Reshaping a minibinder against a PadR-like regulator

The starting design is an 88-residue helical minibinder that rests against a PadR-like family transcriptional regulator from Bacillales. Every structure here is computed, and the effect of each sequence change is inferred from predictions rather than measured.

The target: MKKNEQLTDLMFYIMSALAKPRHGYAMMNLIEETSNGLITIGPASMYTIIKKLLNNQWIYLFDDSDSRRKVYTLTEQGRTILKEEIQLRKQMIQLAEQEMEER

The starting binder: MSDDDFSEEEKEGYKLFGELFDELYKEALDEDGDLDEEKADKVAEKFYKKIKKLSEEAYNAAKEALDIFLGEEYAKLFEKWAKEARAQ

Here is the predicted structure of the unmutated complex.
């Protein structure tokens, strides 16, 4: 059941980082490295997005056996949402490239 | 629950969490990237005045954020720091 709402860029980054199980420090590091430092997500913003993703049931607590780490990853619903968003963004890029190079 | 549903006290707690986390991340990690408790205690001392002034709701919000984002051990450290801050 598709909503017409596009993910925010920060939600897209965090869900992408959680395609594999990760804890908070690992998420922050991956996003910063992948963006070459252009994207820095503050911890309060990351926390509120994680809480929202949990409430939507798009991510879940994968492992909390270590009291120093909570590890999250995508649910199947979250994976579907992310896959759909990837296709939408590919279509957006294709339109832009087509119109930029069309003669 | 969206960001629009957070109370002003919860937002204050989340703000403190963010500031504390930034300092811990910069100054209190060991060589393996784990938190060094002795260094973390030193960082937390900078925040004692702010921690002491938190309402109960703001305190619980900050503690919850530490638990969910980092883990239960860090929520326990925050409890210790709050006790120490109140003893000042």
């Amino acid at each position: 059941m598709k909503k017409n709402e596009q993910l925010t860029d920060l939600m897209f980054y965090i869900m992408s980082a959680l395609a594999k199980p990760r804890h908070g420090y690992a998420m922050m590091n991956l996003i910063e490295e992948t963006s070459n430092g252009l994207i820095t997500i503050g911890p309060a913003s990351m926390y509120t997005i994680i809480k929202k993703l949990l409430n939507n049931q798009w991510i879940y607590l994968f492992d909390d056996s270590d009291s120093r780490r909570k590890v999250y990853t995508l649910t199947e619903q979250g994976r579907t949402i992310l896959k759909e968003e990837i296709q939408l963004r590919k279509q957006m890029i294709q339109l832009a490239e087509q119109e930029m190079e069309e003669r | 629950m969206s960001d629009d549903d957070f109370s002003e006290e919860e937002k204050e707690g989340y703000k403190l969490f963010g500031e504390l986390f930034d300092e811990l991340y910069k100054e209190a990690l060991d060589e393996d990237g784990d938190l060094d408790e002795e260094k973390a205690d030193k960082v937390a001392e900078k925040f004692y005045k702010k921690i002491k002034k938190l309402s109960e709701e703001a305190y619980n919000a900050a503690k919850e954020a530490l638990d969910i984002f980092l883990g239960e051990e860090y929520a326990k450290l925050f409890e210790k720091w709050a006790k120490e801050a109140r003893a000042q």

The binder's first helix lays Tyr14, Phe17 and Phe21 across a target surface formed by Tyr25, Met28, Pro43, Ala44 and Tyr47. From the third helix, Ala65 and Ile68 meet target Tyr47, while the binder's Phe69 settles among target Gly24, Met28, Met46 and Ile50. The chain then turns into its fourth helix, making backbone hydrogen bonds with the target loop that runs from Ser67 to Lys70. Each variant applies its swaps to the parent, meaning the best binder so far.

Under M1Y/Y14L/A65W/G71S, predicted affinity drops steeply. In the parent, Tyr14 and Ala65 both touch target Tyr47, the former also hydrogen bonds to target Lys51, and the binder's Met1 and Gly71 only graze the surface. The variant has no reliable placement to inspect. Tryptophan may crowd Tyr47, or the turn may need glycine's flexibility, but these effects cannot be separated.

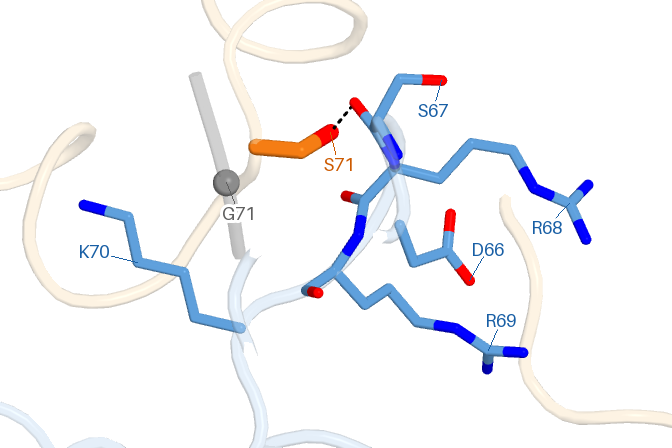
G71S beside target Ser67 to Lys70, with the old side chain gray, the new one orange and target residues blue. Here and below, any dashes link polar atoms that lie close in one sampled model; some don't hold up in repeat predictions, and the text doesn't count them.

With L35N/A65R/E72D/Y74F in place, the target is predicted to be engaged far worse than by the parent, and no convincing complex emerges. The swaps at Glu72 and Tyr74, which meet target Ser67 and Arg68, are conservative. Harsher are the long, charged arginine against target Tyr47 and the loss of binder Leu35, which has no regular target partner but might support the fold.

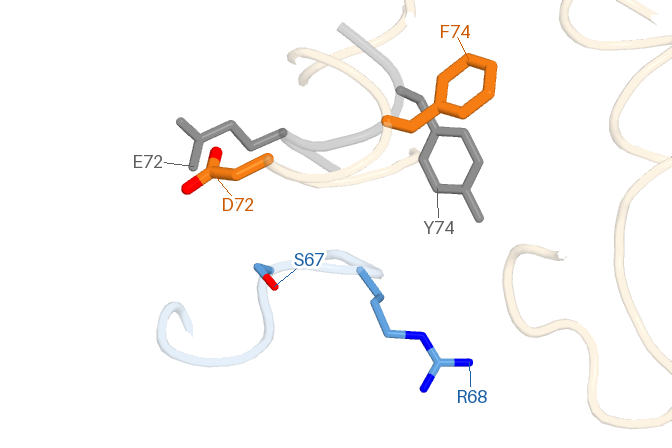
E72D and Y74F with target Ser67 and Arg68.

Consider M1Q/F21V/I68T. Relative to the parent, predicted affinity is greatly raised, and all three swaps carry forward. Val21 gives up phenylalanine's contact with target Met28, keeps target Tyr25 and Pro43, and adds a backbone hydrogen bond to that tyrosine. Thr68, like isoleucine, touches target Tyr47 and has a backbone hydrogen bond to target Tyr72. The binder's Gln1 finds no lasting partner.

Elsewhere, binder Phe17 gains target Tyr47, while some contacts lapse, including binder Phe69 with target Ile50. Smaller side chains at 21 and 68 may let the helices seat more comfortably, though no single swap can claim the gain.

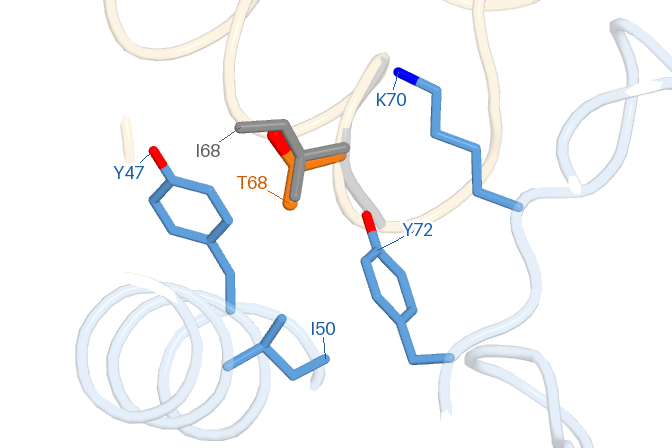
I68T among target Tyr47, Ile50, Lys70 and Tyr72.

Under V21F/A65W, modelled affinity falls a long way, leaving the binder's position uncertain. One swap restores the large ring beside target Tyr25 and Pro43, and the other replaces a methyl group against target Tyr47 with a much larger side chain. Crowding at either site is plausible.

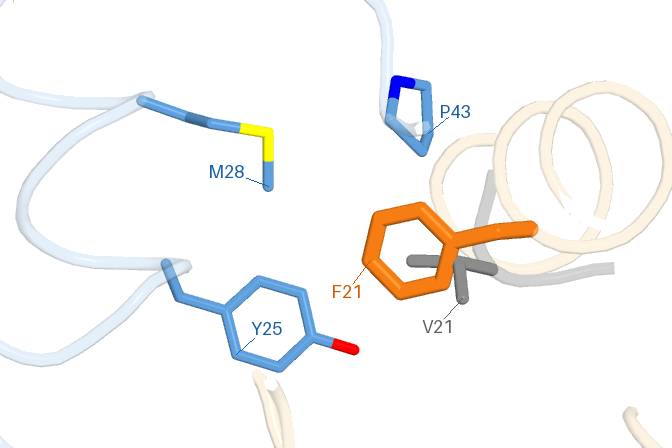
V21F near target Tyr25, Met28 and Pro43.

With F6Y/Y14R/E64F/Y74W in place, predicted binding is much weaker than the parent's. Binder positions 6 and 14 both let go of target Thr48, and position 64, now uncharged, loses its salt bridge to target Lys51. Binder Val21 also parts from target Tyr25. The new Trp74 adds a hydrogen bond to the backbone of target Arg68, apparently too little to compensate.

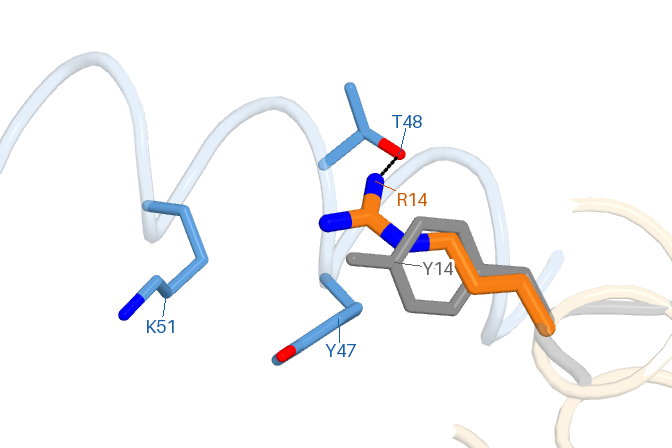
Y14R with target Tyr47, Thr48 and Lys51.

Consider Y14F/F17M/D32N/D34E. Computed affinity is raised, making this the new parent. Phe14 keeps target Tyr47 and Thr48, suggesting that the ring suffices without its hydroxyl. Binder Met17 retains target Pro43 but gives up Ala44 and Tyr47, and position 32 still has no stable contact. Where binder Asp34 formed a salt bridge with target Arg69, the longer glutamate reaches Arg68 as well. That charge pairing is an attractive explanation, although it is not tested alone.

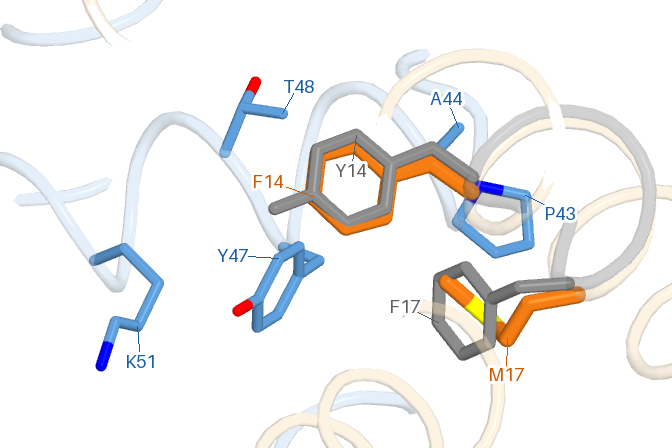
Y14F and F17M beside target Pro43, Ala44, Tyr47 and Thr48.

Under F69E/Y74E, expected affinity plunges, and no dependable bound arrangement is found. The parent's Phe69 nestles among target Gly24, Tyr25, Met28, Pro43 and Met46, a largely nonpolar patch where burying a charge should be costly. At 74, glutamate could in principle pair with target Arg68, but it removes the ring that lay against that residue.

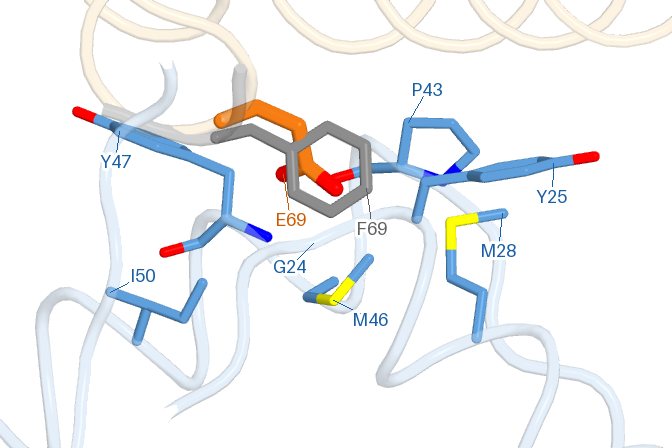
F69E amid target Gly24, Tyr25, Met28, Pro43 and Met46.

With E64F/T68A in place, the target is predicted to be held far less well, with no clear docking position. The parent's Glu64 only brushes target Tyr47 and Lys51, so phenylalanine there adds bulk where little contact existed. Alanine at 68 could still make the backbone bond to target Tyr72, but may be too small to cover Tyr47.

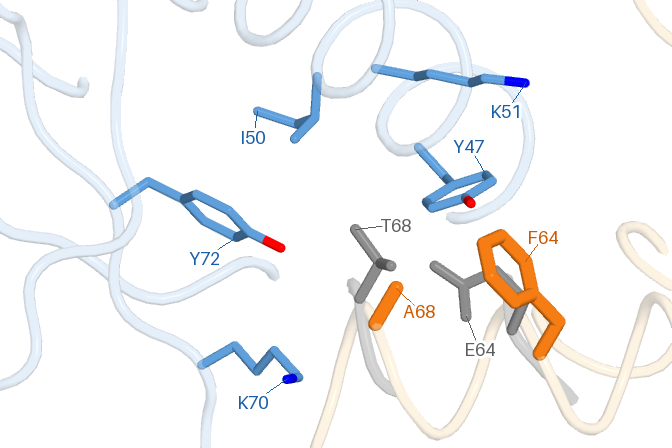
T68A and E64F near target Tyr47, Lys51 and Tyr72.

Consider V21F/D22N/E34A/E64M. Predicted affinity is sharply lowered, and the new contacts cannot be trusted. Binder positions 21 and 22 both change beside target Pro43, and alanine cannot keep the salt bridges to target Arg68 and Arg69. Extra bulk at 21 and less negative charge facing a basic surface are both possible causes.

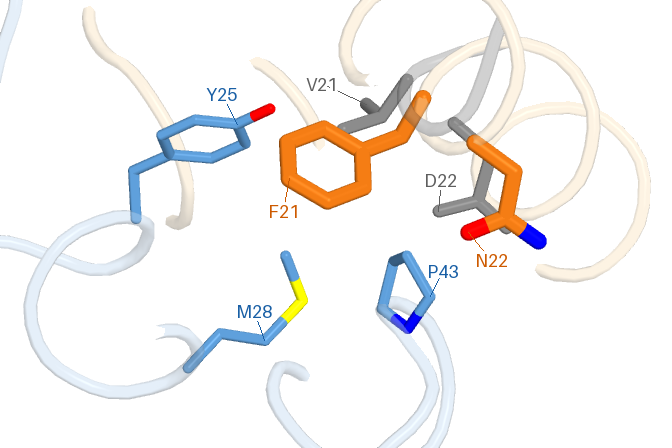
V21F and D22N with target Tyr25, Met28 and Pro43.

Under S2T/M17I/T68L/L70E, computed affinity moves far downward, without a settled complex. In the parent, Ser2 is peripheral, Met17 touches target Pro43, and binder Leu70 bonds backbone to backbone with target Arg69 and Lys70. Glutamate could in principle keep those bonds, so they do not explain the loss. Leucine at 68 may fit poorly against target Tyr47.

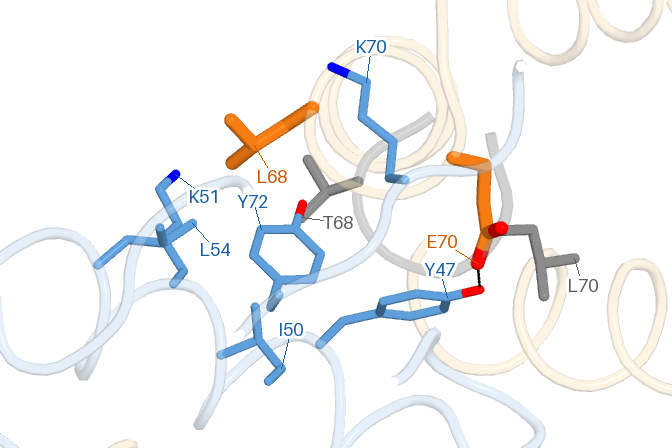
T68L and L70E beside target Tyr47, Ile50, Lys70 and Tyr72.

With S2Q/G71V in place, modelled binding is far poorer than the parent's, and the placement is unresolved. Both original residues only skim the target, so lost contacts say little. Binder Gly71, however, lies in the turn between residues that grip the target loop, and branched valine may resist the backbone shape needed there.

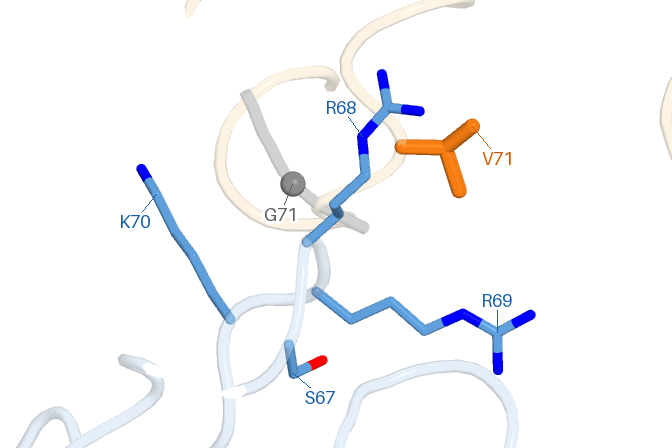
G71V alongside target Ser67, Arg68, Arg69 and Lys70.

Consider D22F/E73Y. Predicted affinity is neither appreciably raised nor lowered, so the parent stays. Phe22 has less contact with target Pro43 than aspartate had. Binder Tyr73 loses glutamate's salt bridge to target Arg68 but still lies against it and keeps the backbone bond to target Ser67. That salt bridge appears dispensable here.

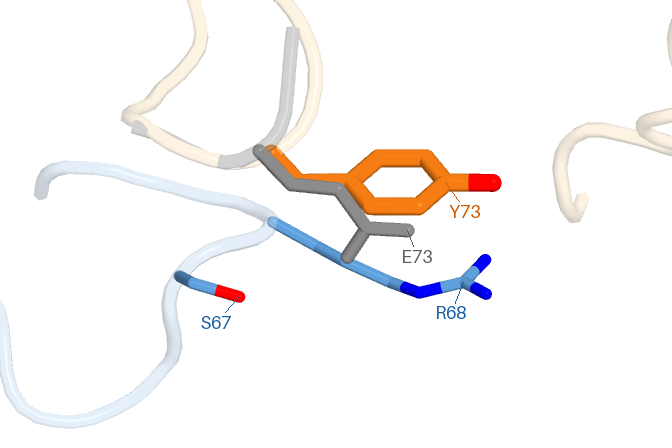
E73Y with target Ser67 and Arg68.

Under F6Y/E64D, expected affinity hardly moves, and the parent is retained. Tyr6 rests on target Thr48 just as phenylalanine does. Binder Asp64 turns a glancing contact with target Tyr47 into a hydrogen bond, while binder Val21 slips off target Tyr25. These small changes may offset each other.

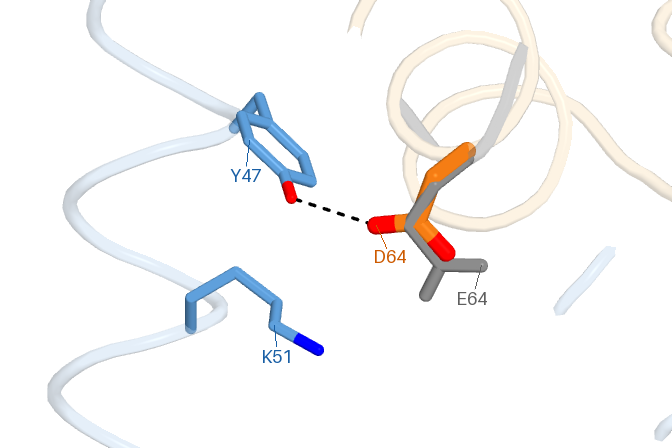
E64D near target Tyr47 and Lys51.

With V21F/T68F/G71E in place, the target is predicted to be engaged far worse, in no well-defined orientation. Large rings replace compact side chains against target Tyr25 and Tyr47, and the turn loses its glycine. Glutamate might seem suited to the arginine-bearing target loop, but any attraction fails to rescue this combination.

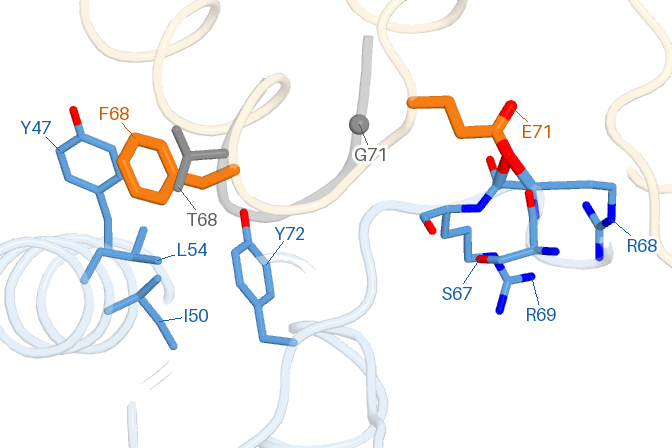
T68F and G71E with target Tyr47, Arg68, Arg69 and Tyr72.

Consider F6Y/A44G. Relative to the parent, computed affinity is raised, and both swaps are kept. Tyr6 preserves the contact with target Thr48, while binder position 44, in the second helix, has no consistent target contact before or after. Binder Val21 and Tyr25 each gain a backbone hydrogen bond with the target's Tyr25, and the binder's tyrosine also leans on target Asn29. Since F6Y was neutral alongside E64D, glycine may be subtly adjusting how the helices sit, but neither swap is isolated.

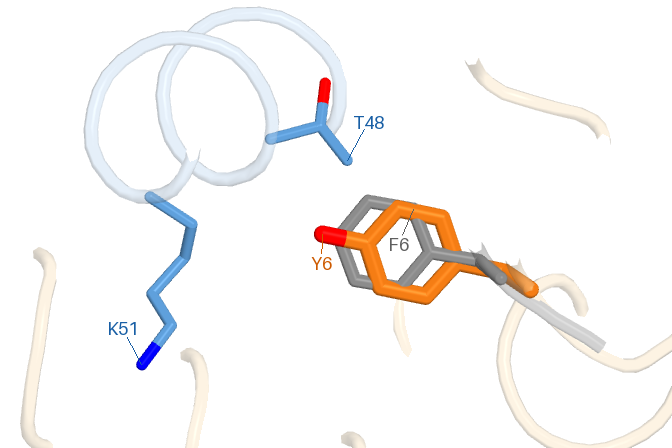
F6Y beside target Thr48 and Lys51.

Under Y6H/D22L/G71D, predicted affinity falls heavily. His6 loses target Thr48, although binder Leu22 keeps target Pro43 and binder Asp71 meets target Arg68 more closely than glycine did. Binder Tyr25 loses its newly gained contacts, and binder Leu29 leaves target Tyr25. Closer contact at the turn may come at the expense of the first helix.

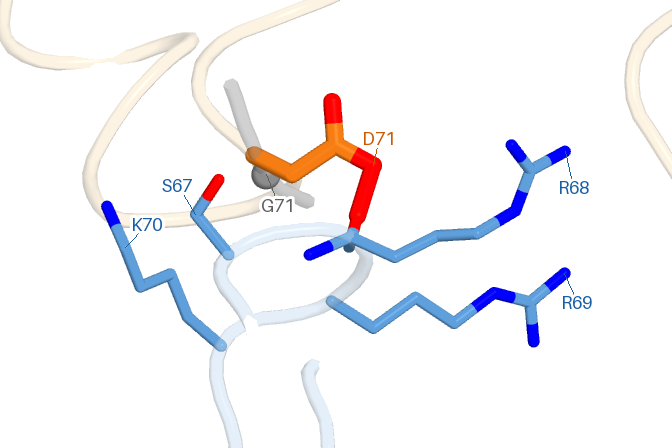
G71D next to target Ser67, Arg68, Arg69 and Lys70.

With V21N/E72K/E73K in place, modelled binding is much worse than the parent's. Asn21 hydrogen bonds to target Tyr25 but loses valine's nonpolar contact with it. Both lysines keep the backbone bonds to target Ser67, yet they bring positive charge near target Arg68 and Arg69. Repulsion and poorer packing could each contribute.

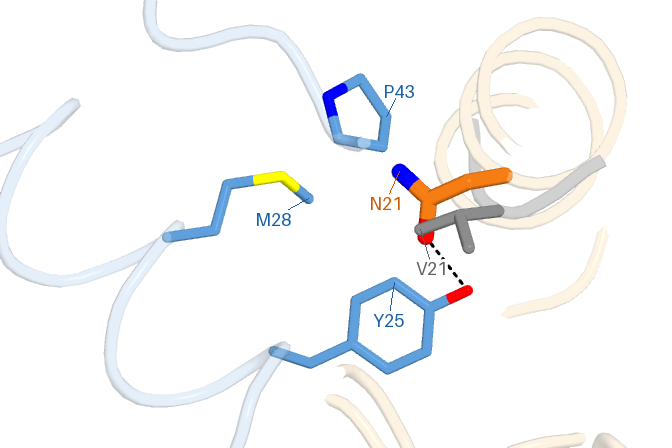
V21N among target Tyr25, Met28 and Pro43.

The best design overall is the F6Y/A44G variant, which carries M1Q/F6Y/Y14F/F17M/F21V/D32N/D34E/A44G/I68T relative to the start. It is predicted to bind far better than the starting design, with a confidently modelled interface.

Its sequence: QSDDDYSEEEKEGFKLMGELVDELYKEALDENGELDEEKADKVGEKFYKKIKKLSEEAYNAAKEALDTFLGEEYAKLFEKWAKEARAQ

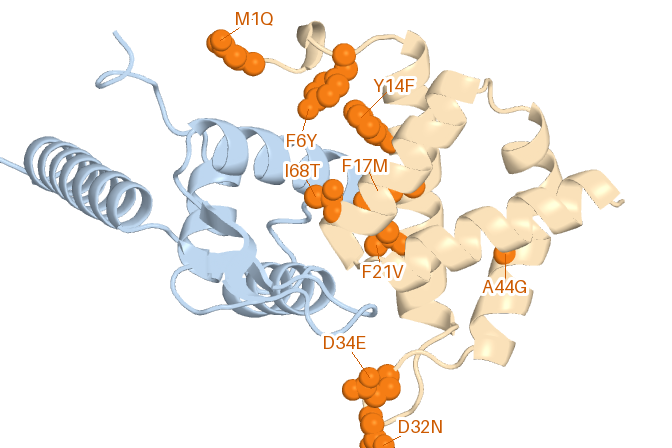
The final complex, with the target pale blue, the binder pale orange and side chains that differ from the start as orange spheres.

What does this target want from a binder? Because the swaps come in groups, the preferences are inferences. On the target's helical face, the predictions favor a close, mostly nonpolar fit: binder Phe69 in the patch around target Met28 and Met46, phenylalanine or tyrosine at binder positions 6 and 14 by target Thr48, and methionine at 17 by target Pro43. Between these they favor compact residues, with binder Val21 against target Tyr25 and binder Ala65 and Thr68 against target Tyr47.

Along the target's basic loop, they favor backbone hydrogen bonds from binder positions 70, 72 and 73, glycine at 71, and acidic partners such as binder Glu34 and Asp67. Binder positions 22 and 73 allow some variety, and 64 accepts either acid. The changes to avoid, going by the predictions, are bulk at 21, 65 or 68, a charge at 69, replacing the glycine in the turn, and positive charge facing the target's arginines.